# Mutating a minibinder against a GNAT family acetyltransferase

The target is a GNAT family acetyltransferase from Desulfuromonadia.

Target sequence: MPDRNDGLTLALLSGPEVRGVLADLAALRLTIFREFPYLYDGRLDDELNYLEQYATTPEALVATVRDAGRVIGAATGIPLAAEGAELVDPVRTTACRVEEIYYVGELLFYREYRNRGLGLTLLQRIEDAVRRFGNYRYLACATVQRPEDHPARPADYLPIERFLKRTGFAALGDLVTGFTWQELDGEKRYHPMKYWIKQLD

Starting binder: MESNNNYDGIENLEDALEDFEELYKRFKKKMKGASPEIKQELDDILEGFKEAAEANKDSPELLVEIFEIYAQKAVELLEKYKEEKKQ

The two are predicted to dock like this:
Amino acid sequence: MPDRNDGLTLALLSGPEVRGVLADLAALRLTIFREFPYLYDGRLDDELNYLEQYATTPEALVATVRDAGRVIGAATGIPLAAEGAELVDPVRTTACRVEEIYYVGELLFYREYRNRGLGLTLLQRIEDAVRRFGNYRYLACATVQRPEDHPARPADYLPIERFLKRTGFAALGDLVTGFTWQELDGEKRYHPMKYWIKQLD
Amino acid sequence: MESNNNYDGIENLEDALEDFEELYKRFKKKMKGASPEIKQELDDILEGFKEAAEANKDSPELLVEIFEIYAQKAVELLEKYKEEKKQ
């Protein structure tokens, strides 16, 4: 069976070089987050403003996959301490130290490039780089919580939490946070987010 | 983590069987009113998945591809049921 990933190239970017892919990251986010469970009605300016932090924050990382020069997938990471209060403050109620947590913010692929092992590959690239920073004990991420019977849930949808558990993440107790964003129907809604952590060796 | 649907967490036969059984239960619930023929087609998809996954259990890459193929078969069957229900 031919390797589906032939011709793809990976890069791990940091610092000012991240600016060269911010538009590509914005396009990924705007396209993919329209899907369940996010249903996000976003704007390019807002995405570019949000993504600038990856170019200016020490130890922020962007891993990309390219096909013939086109960015078709990406993963992002940043120190948790550099995130907003909504993500940081709930962690302060736990035994974890915020400065020891590295936050994985995105792991995104256009639909035709999914289910090829690329998500795990990019996550491992970020994880290896974070280990080399030397100050982090945990990776963390957060997942959108939706009712099981949500009308937009695809019949073949598997929750990302299965991938997280199989790659070494565990729920951080019942810790939750939330964000408000505009959904595709024009309504702004609050979205609960569950925390997951993975201990680094 | 802002991520999209991903079957790449399937690393072995047990993962594949567990995940597909969960999807099967969801499809079965959505097709509760379906004809015996459509319900049998869904059961045939589950059994076909089990046979193909067992035959390829040593390759996580093939397990993911097989999962994707059979999940799509179930989606197409659900679409067929929905079209027949409209009539």

All structures and binding outcomes here are computed predictions, not measurements.

## 1. E11F and E18R

In simulations of the complex, the E11F/E18R mutant is predicted to bind far less favorably than the starting design, our first baseline. Binder Glu11 has no stable contact, but Glu18 forms a salt bridge with target Arg166. Arginine would plausibly turn that attraction into repulsion, though the mutant has no reliable pose to inspect.

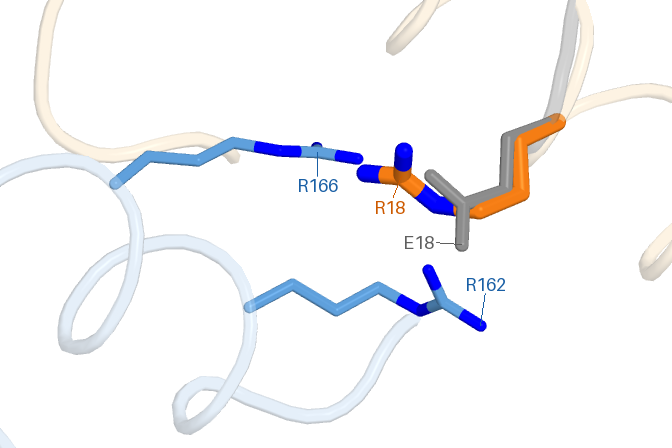
E18R is overlaid on the earlier pose near target Arg162 and Arg166, with the old side chain gray, the new one orange and target residues blue. These views use one predicted model apiece and draw its polar contacts as dashes; the text goes by what most predictions agree on, which may be fewer bonds.

## 2. E18R and D19N

For E18R with D19N, the result is a large loss in predicted binding. In the baseline, binder Asp19 rests against target Leu158 and pairs with Arg162 and Arg166. The mutant cannot be placed confidently, perhaps because it swaps two acids facing those arginines for a neutral amide and a positive charge.

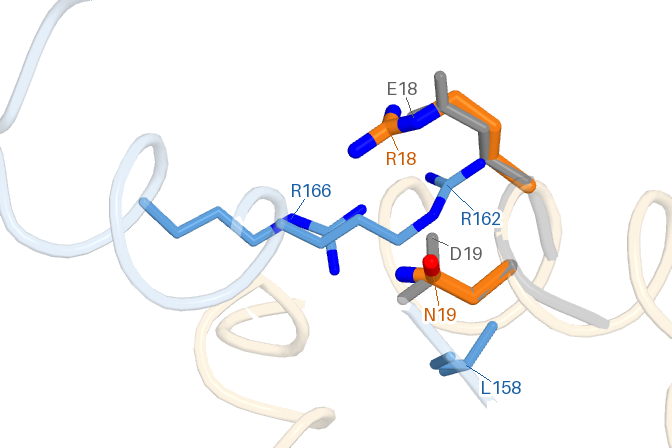
D19N and E18R are overlaid on the earlier pose beside target Leu158, Arg162 and Arg166.

## 3. D15K and D19E

The D15K/D19E mutant has much lower predicted affinity than the baseline. Binder Asp15, on the first helix, also pairs with target Arg166. Lysine reverses that charge, while Glu19 stays acidic but is longer. Either could disturb the pairing, and no trustworthy pose emerges.

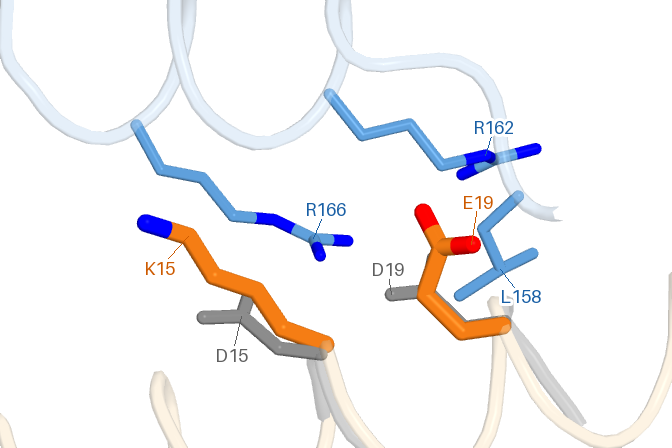
D19E and D15K are superimposed on the earlier pose, with target Leu158, Arg162 and Arg166.

## 4. D8S and V64Q

With D8S and V64Q in place, the modelled binder badly underperforms the baseline. Binder Asp8, in the N-terminal loop, hydrogen-bonds to the backbone of target Arg116 and Gly117, while binder Val64 leans on target Asn115. Backbone NH groups suit a carboxylate, so serine may be a poor substitute, but the pose is uncertain and Gln64 could share the blame.

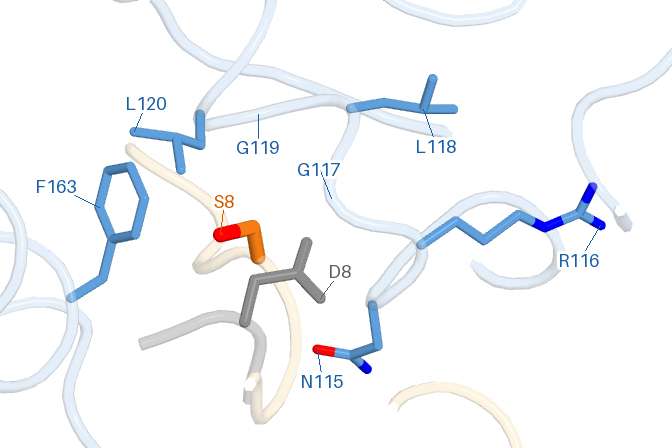
D8S is shown with target Asn115 through Leu120 and Phe163.

## 5. N4E, E18D and E22Y

Predicted binding by the N4E/E18D/E22Y mutant surpasses the baseline, so all three mutations carry forward. Binder Asn4 touches target Ile32 and bonds to the Phe109 backbone; Glu4 instead pairs with target Arg111, though it sits near the like-charged Glu35.

Binder Asp18 now bridges to target Arg162 as well as Arg166. Binder Tyr22 gives up a salt bridge to target Arg162, but lies against Leu158, Pro159 and Arg162 and hydrogen-bonds to Arg153. Any of these changes could contribute.

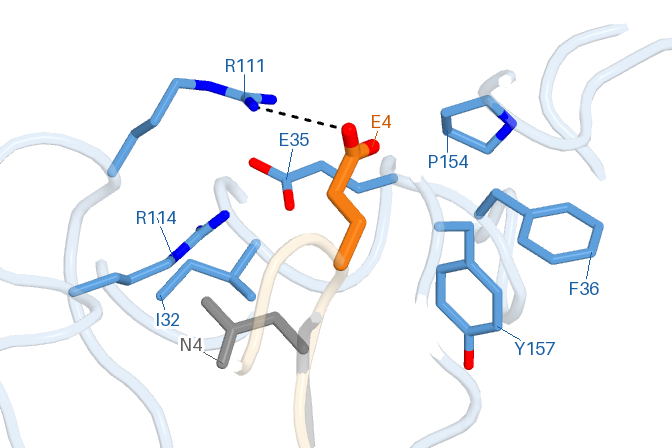
N4E is shown among target residues including Ile32, Glu35, Arg111 and Arg114.

## 6. E2A and R26Q

Once E2A and R26Q are made, the binder is expected to grip about as tightly as the baseline, which stays. Binder position 2 trades contact with target Ile160 for a backbone hydrogen bond to Tyr38. Binder Arg26 forms a salt bridge with target Glu148, which Gln26 only grazes. Relief from repulsion by nearby target Arg153 may offset that loss.

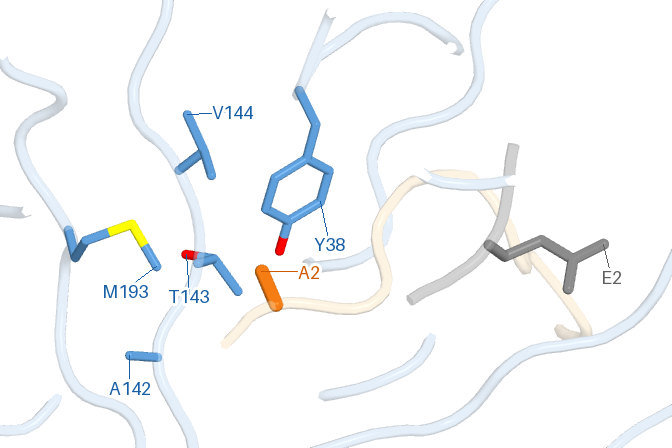
E2A is shown near target Tyr38, Ala142 and Val144, with the old binder overlaid on the new pose.

## 7. N6Q and V64I

In simulations, N6Q with V64I is predicted to bind about as favorably as the baseline, and neither is kept. Binder Gln6 settles against target Leu158, which Asn6 only brushes, and binder Ile64 meets target Asn115 as valine does. Both preserve the side chain's chemistry, which may explain the tolerance.

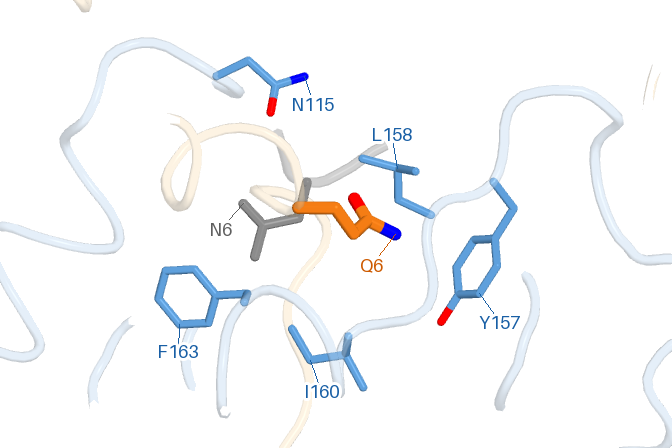
N6Q is shown with target Asn115, Leu158, Ile160 and Phe163.

## 8. G9Q and D19G

Combining G9Q and D19G gives a large loss in computed binding. Removing binder Asp19 eliminates its salt bridges to target Arg162 and Arg166, and glycine tends to destabilize helices. Binder Gln9 also adds bulk where glycine skims target Phe163 and Arg166. Without a dependable pose, both explanations remain guesses.

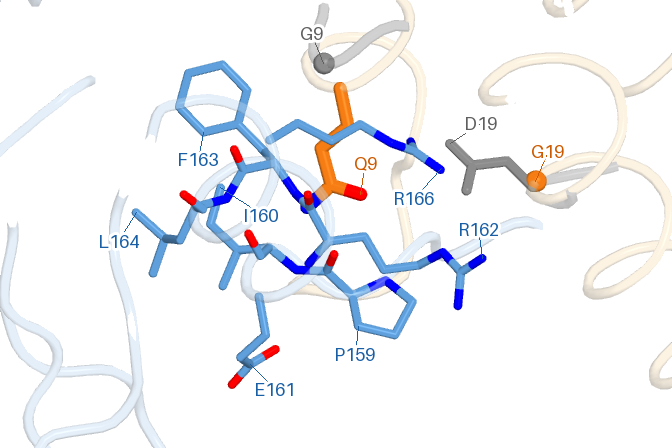
D19G and G9Q are overlaid on the earlier pose near target Arg162, Phe163 and Arg166.

## 9. D18E, Y22E and K30L

The D18E/Y22E/K30L mutant has predicted affinity similar to the baseline and is not adopted. Binder Glu18 keeps the bridge to target Arg166 but loses the one to Arg162. Binder Glu22 loses the tyrosine's packing, and Leu30 touches target Ala155 as lysine does. New hydrogen bonds from the backbone of binder Asn6 and Tyr7 to target Arg162 may compensate.

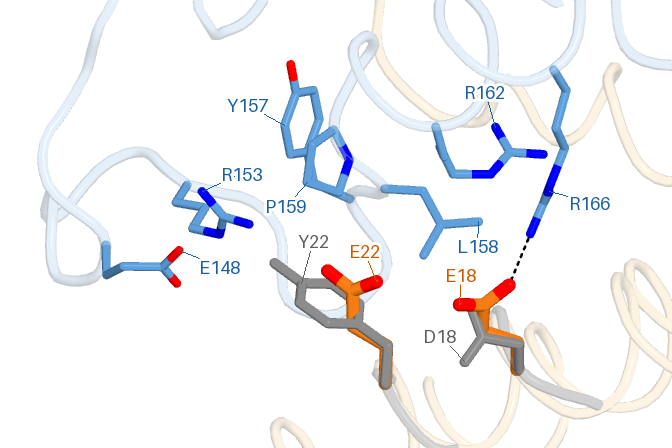
Y22E and D18E are shown with target Arg153, Pro159, Arg162 and Arg166.

## 10. R26D and K30V

With R26D and K30V in place, the binder is predicted to underperform the baseline. Binder Asp26 pairs with target Arg153 in place of Glu148, and binder Val30 loses the contact with target Ala155. The pose also shifts, taking binder Tyr7 off target Asn115, so the cost may be spread across the interface.

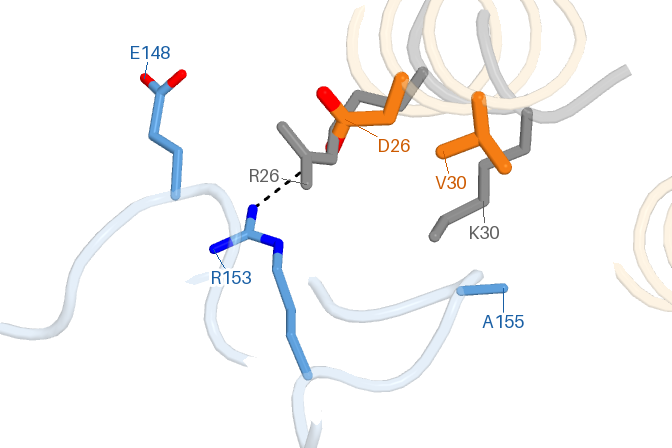
R26D and K30V are shown beside target Glu148, Arg153 and Ala155.

## 11. D8K and D15K

Modelled binding by the D8K/D15K mutant trails the baseline by a wide margin, and no convincing pose forms. Lysine cannot accept backbone hydrogen bonds from target Arg116 and Gly117 as binder Asp8 does. At binder position 15, it would probably repel target Arg166, the aspartate's partner.

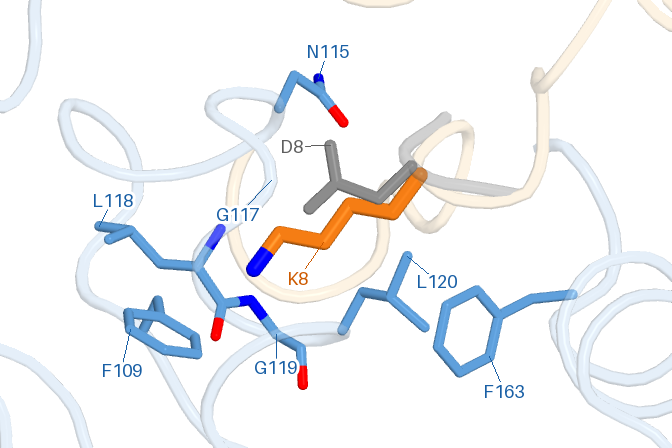
D8K is overlaid on the earlier pose near target Asn115, Gly117 and Phe163.

## 12. D8N, F27Y and E65Q

Once D8N, F27Y and E65Q are made, the predicted grip is far looser than the baseline's. Binder Asn8 keeps the hydrogen bond to target Gly117 but loses the one to Arg116. Binder Tyr27 gains a bond to the target Ala155 backbone while losing contact with Asp156, and binder position 65 hardly reaches target Arg4 either way. I suspect the missing charge at position 8, though this mutant does not isolate it.

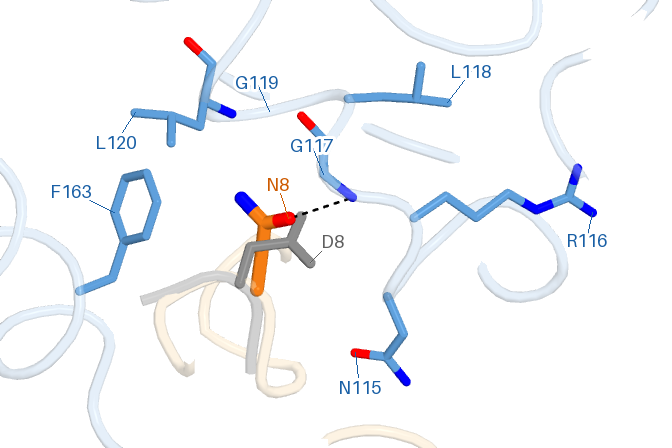
D8N is shown with target Asn115 through Leu120 and Phe163.

## 13. E11K and K30L

In simulations, the E11K/K30L mutant is predicted to bind more favorably and becomes the baseline. Binder Glu11 only grazes target Leu120, whereas Lys11 hydrogen-bonds to the backbone of target Arg166. Binder Leu30 retains the contact with target Ala155. The new bond is a tempting explanation, but leucine may also suit that small nonpolar patch.

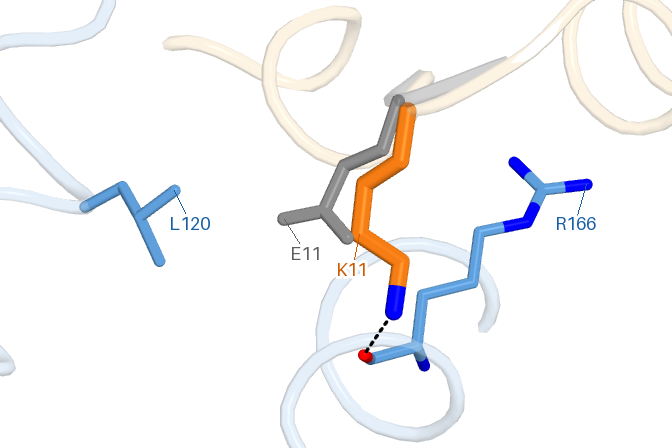
E11K is shown with target Leu120 and Arg166.

## 14. R26D and E65Q

For R26D with E65Q, the result is a large loss in predicted binding. Binder Asp26 again pairs with target Arg153, but now sits close to Glu148, the acid that arginine attracts. Binder Gln65 still touches target Arg4 but loses the salt bridge glutamate makes in this baseline. Both electrostatic changes could hurt.

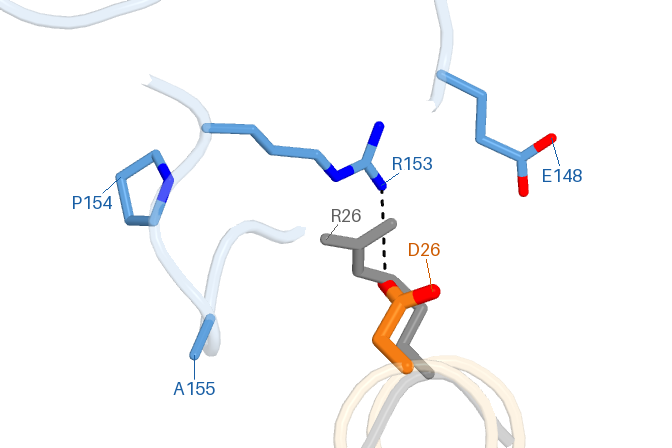
R26D is shown beside target Glu148, Arg153, Pro154 and Ala155.

## 15. E2V, D19F and Y22V

The E2V/D19F/Y22V mutant has far lower computed affinity than the baseline, and its placement is unreliable. In the baseline, binder Glu2 touches target Tyr38, and binder Tyr22 covers target Leu158, Pro159 and Arg162. Valine offers less surface than that ring, and phenylalanine cannot replace binder Asp19's salt bridges, which seems the likelier problem.

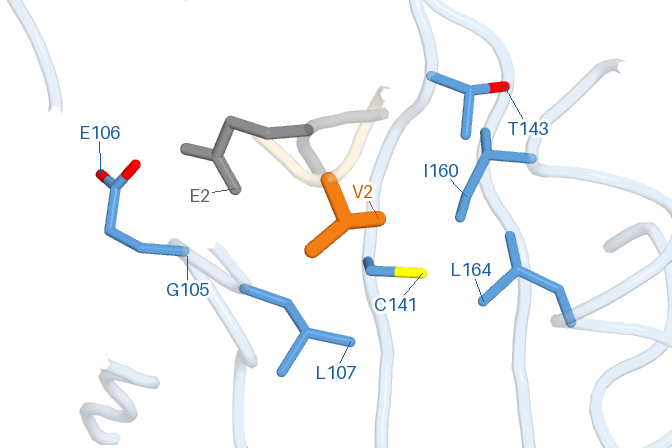
E2V is overlaid on the earlier pose near target Glu106, Leu107 and Ile160.

## 16. K11R and F27H

With K11R and F27H in place, the modelled binder roughly matches the baseline, which is retained. Binder Arg11 preserves the bond to the target Arg166 backbone and adds packing there, perhaps offset by the like charges. Binder His27 stays against target Ala155 but lets go of Asp156.

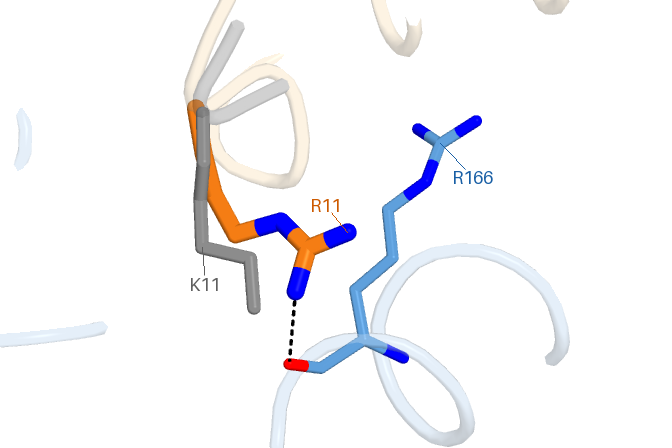
K11R is shown next to target Arg166.

## 17. E4A and K11T

Predicted binding by the E4A/K11T mutant surpasses the baseline, and both mutations carry forward. Binder position 4 only brushes target Arg114 before and after. Binder Thr11 loses the bond to target Arg166 and just grazes Gly117, so the local contacts do not explain the gain.

A shift in pose might. Binder Asn6 now meets target Leu108, and binder Tyr7 meets target Pro159 and Arg162, while binder Met1 releases target Tyr38, Leu107 and Cys141.

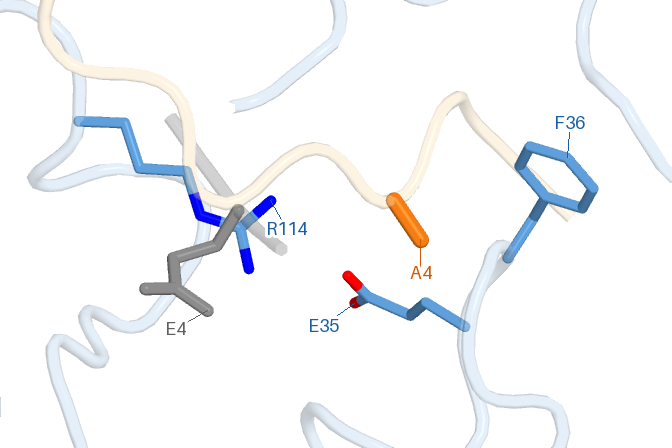
E4A is shown near target Glu35, Phe36 and Arg114, with the old binder overlaid on the new pose.

## 18. A4E, Q40E and E84L

Once A4E, Q40E and E84L are made, the binder is expected to grip more loosely than the baseline. Binder Glu4 pairs with target Arg111 beside the like-charged Glu35. The pose shifts, binder Met1 re-engages, and the packing just gained by Asn6 and Tyr7 disappears. Binder positions 40 and 84 make no lasting target contact, which points toward position 4, although they could affect the fold.

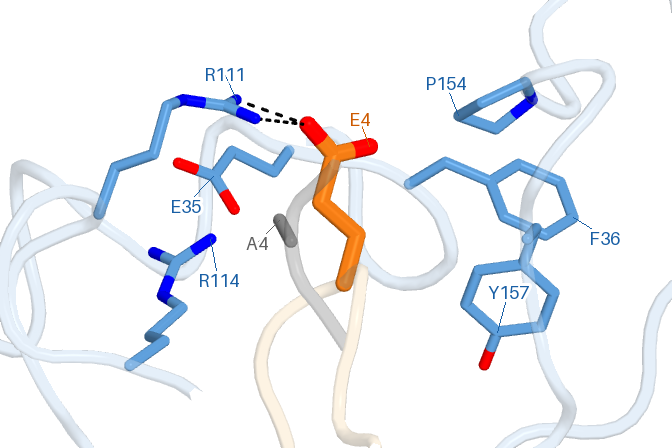
A4E is shown near target Glu35, Arg111, Arg114 and Pro154, with the old binder overlaid on the new pose.

## The resulting design

Mutant 17 is the best overall and is predicted to bind far better than the start. Its net mutations are N4A, E11T, E18D, E22Y and K30L, and its interface is modelled with confidence.

Final sequence: MESANNYDGITNLEDALDDFEYLYKRFKKLMKGASPEIKQELDDILEGFKEAAEANKDSPELLVEIFEIYAQKAVELLEKYKEEKKQ

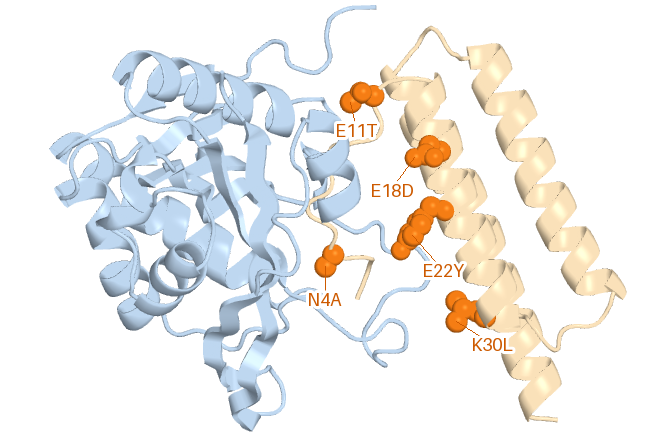
The final complex shows the target in pale blue and the binder in pale orange, with side chains that differ from the start as orange spheres.

## What this target wants

The predictions favor acids on the binder's first helix facing target Arg162 and Arg166: Asp15, Asp19, and either Asp or Glu at 18. They also favor binder Asp8, which bonds to the target backbone from Asn115 to Leu120. Every mutant that replaces Asp8, Asp15 or Asp19, or puts arginine at 18, fares far worse, though each carries more than one mutation.

Around these charges, the favored design sets binder Tyr7, Tyr22, Leu23 and Phe67 against target Leu158, and binder Phe27 against target Ala155. This packing has some latitude, since mutants carrying Glu22 or His27 hold level. At binder position 26, between target Glu148 and Arg153, arginine or glutamine appears acceptable, while both aspartate mutants lose ground.

The binder's N-terminal loop depends more on context. Glu4 and Lys11 each feature in an improvement, yet the predictions ultimately prefer Ala4 with Thr11. Above all, they favor preserving the aspartates at 8, 15 and 19 and avoiding positive side chains at 8, 15 and 18.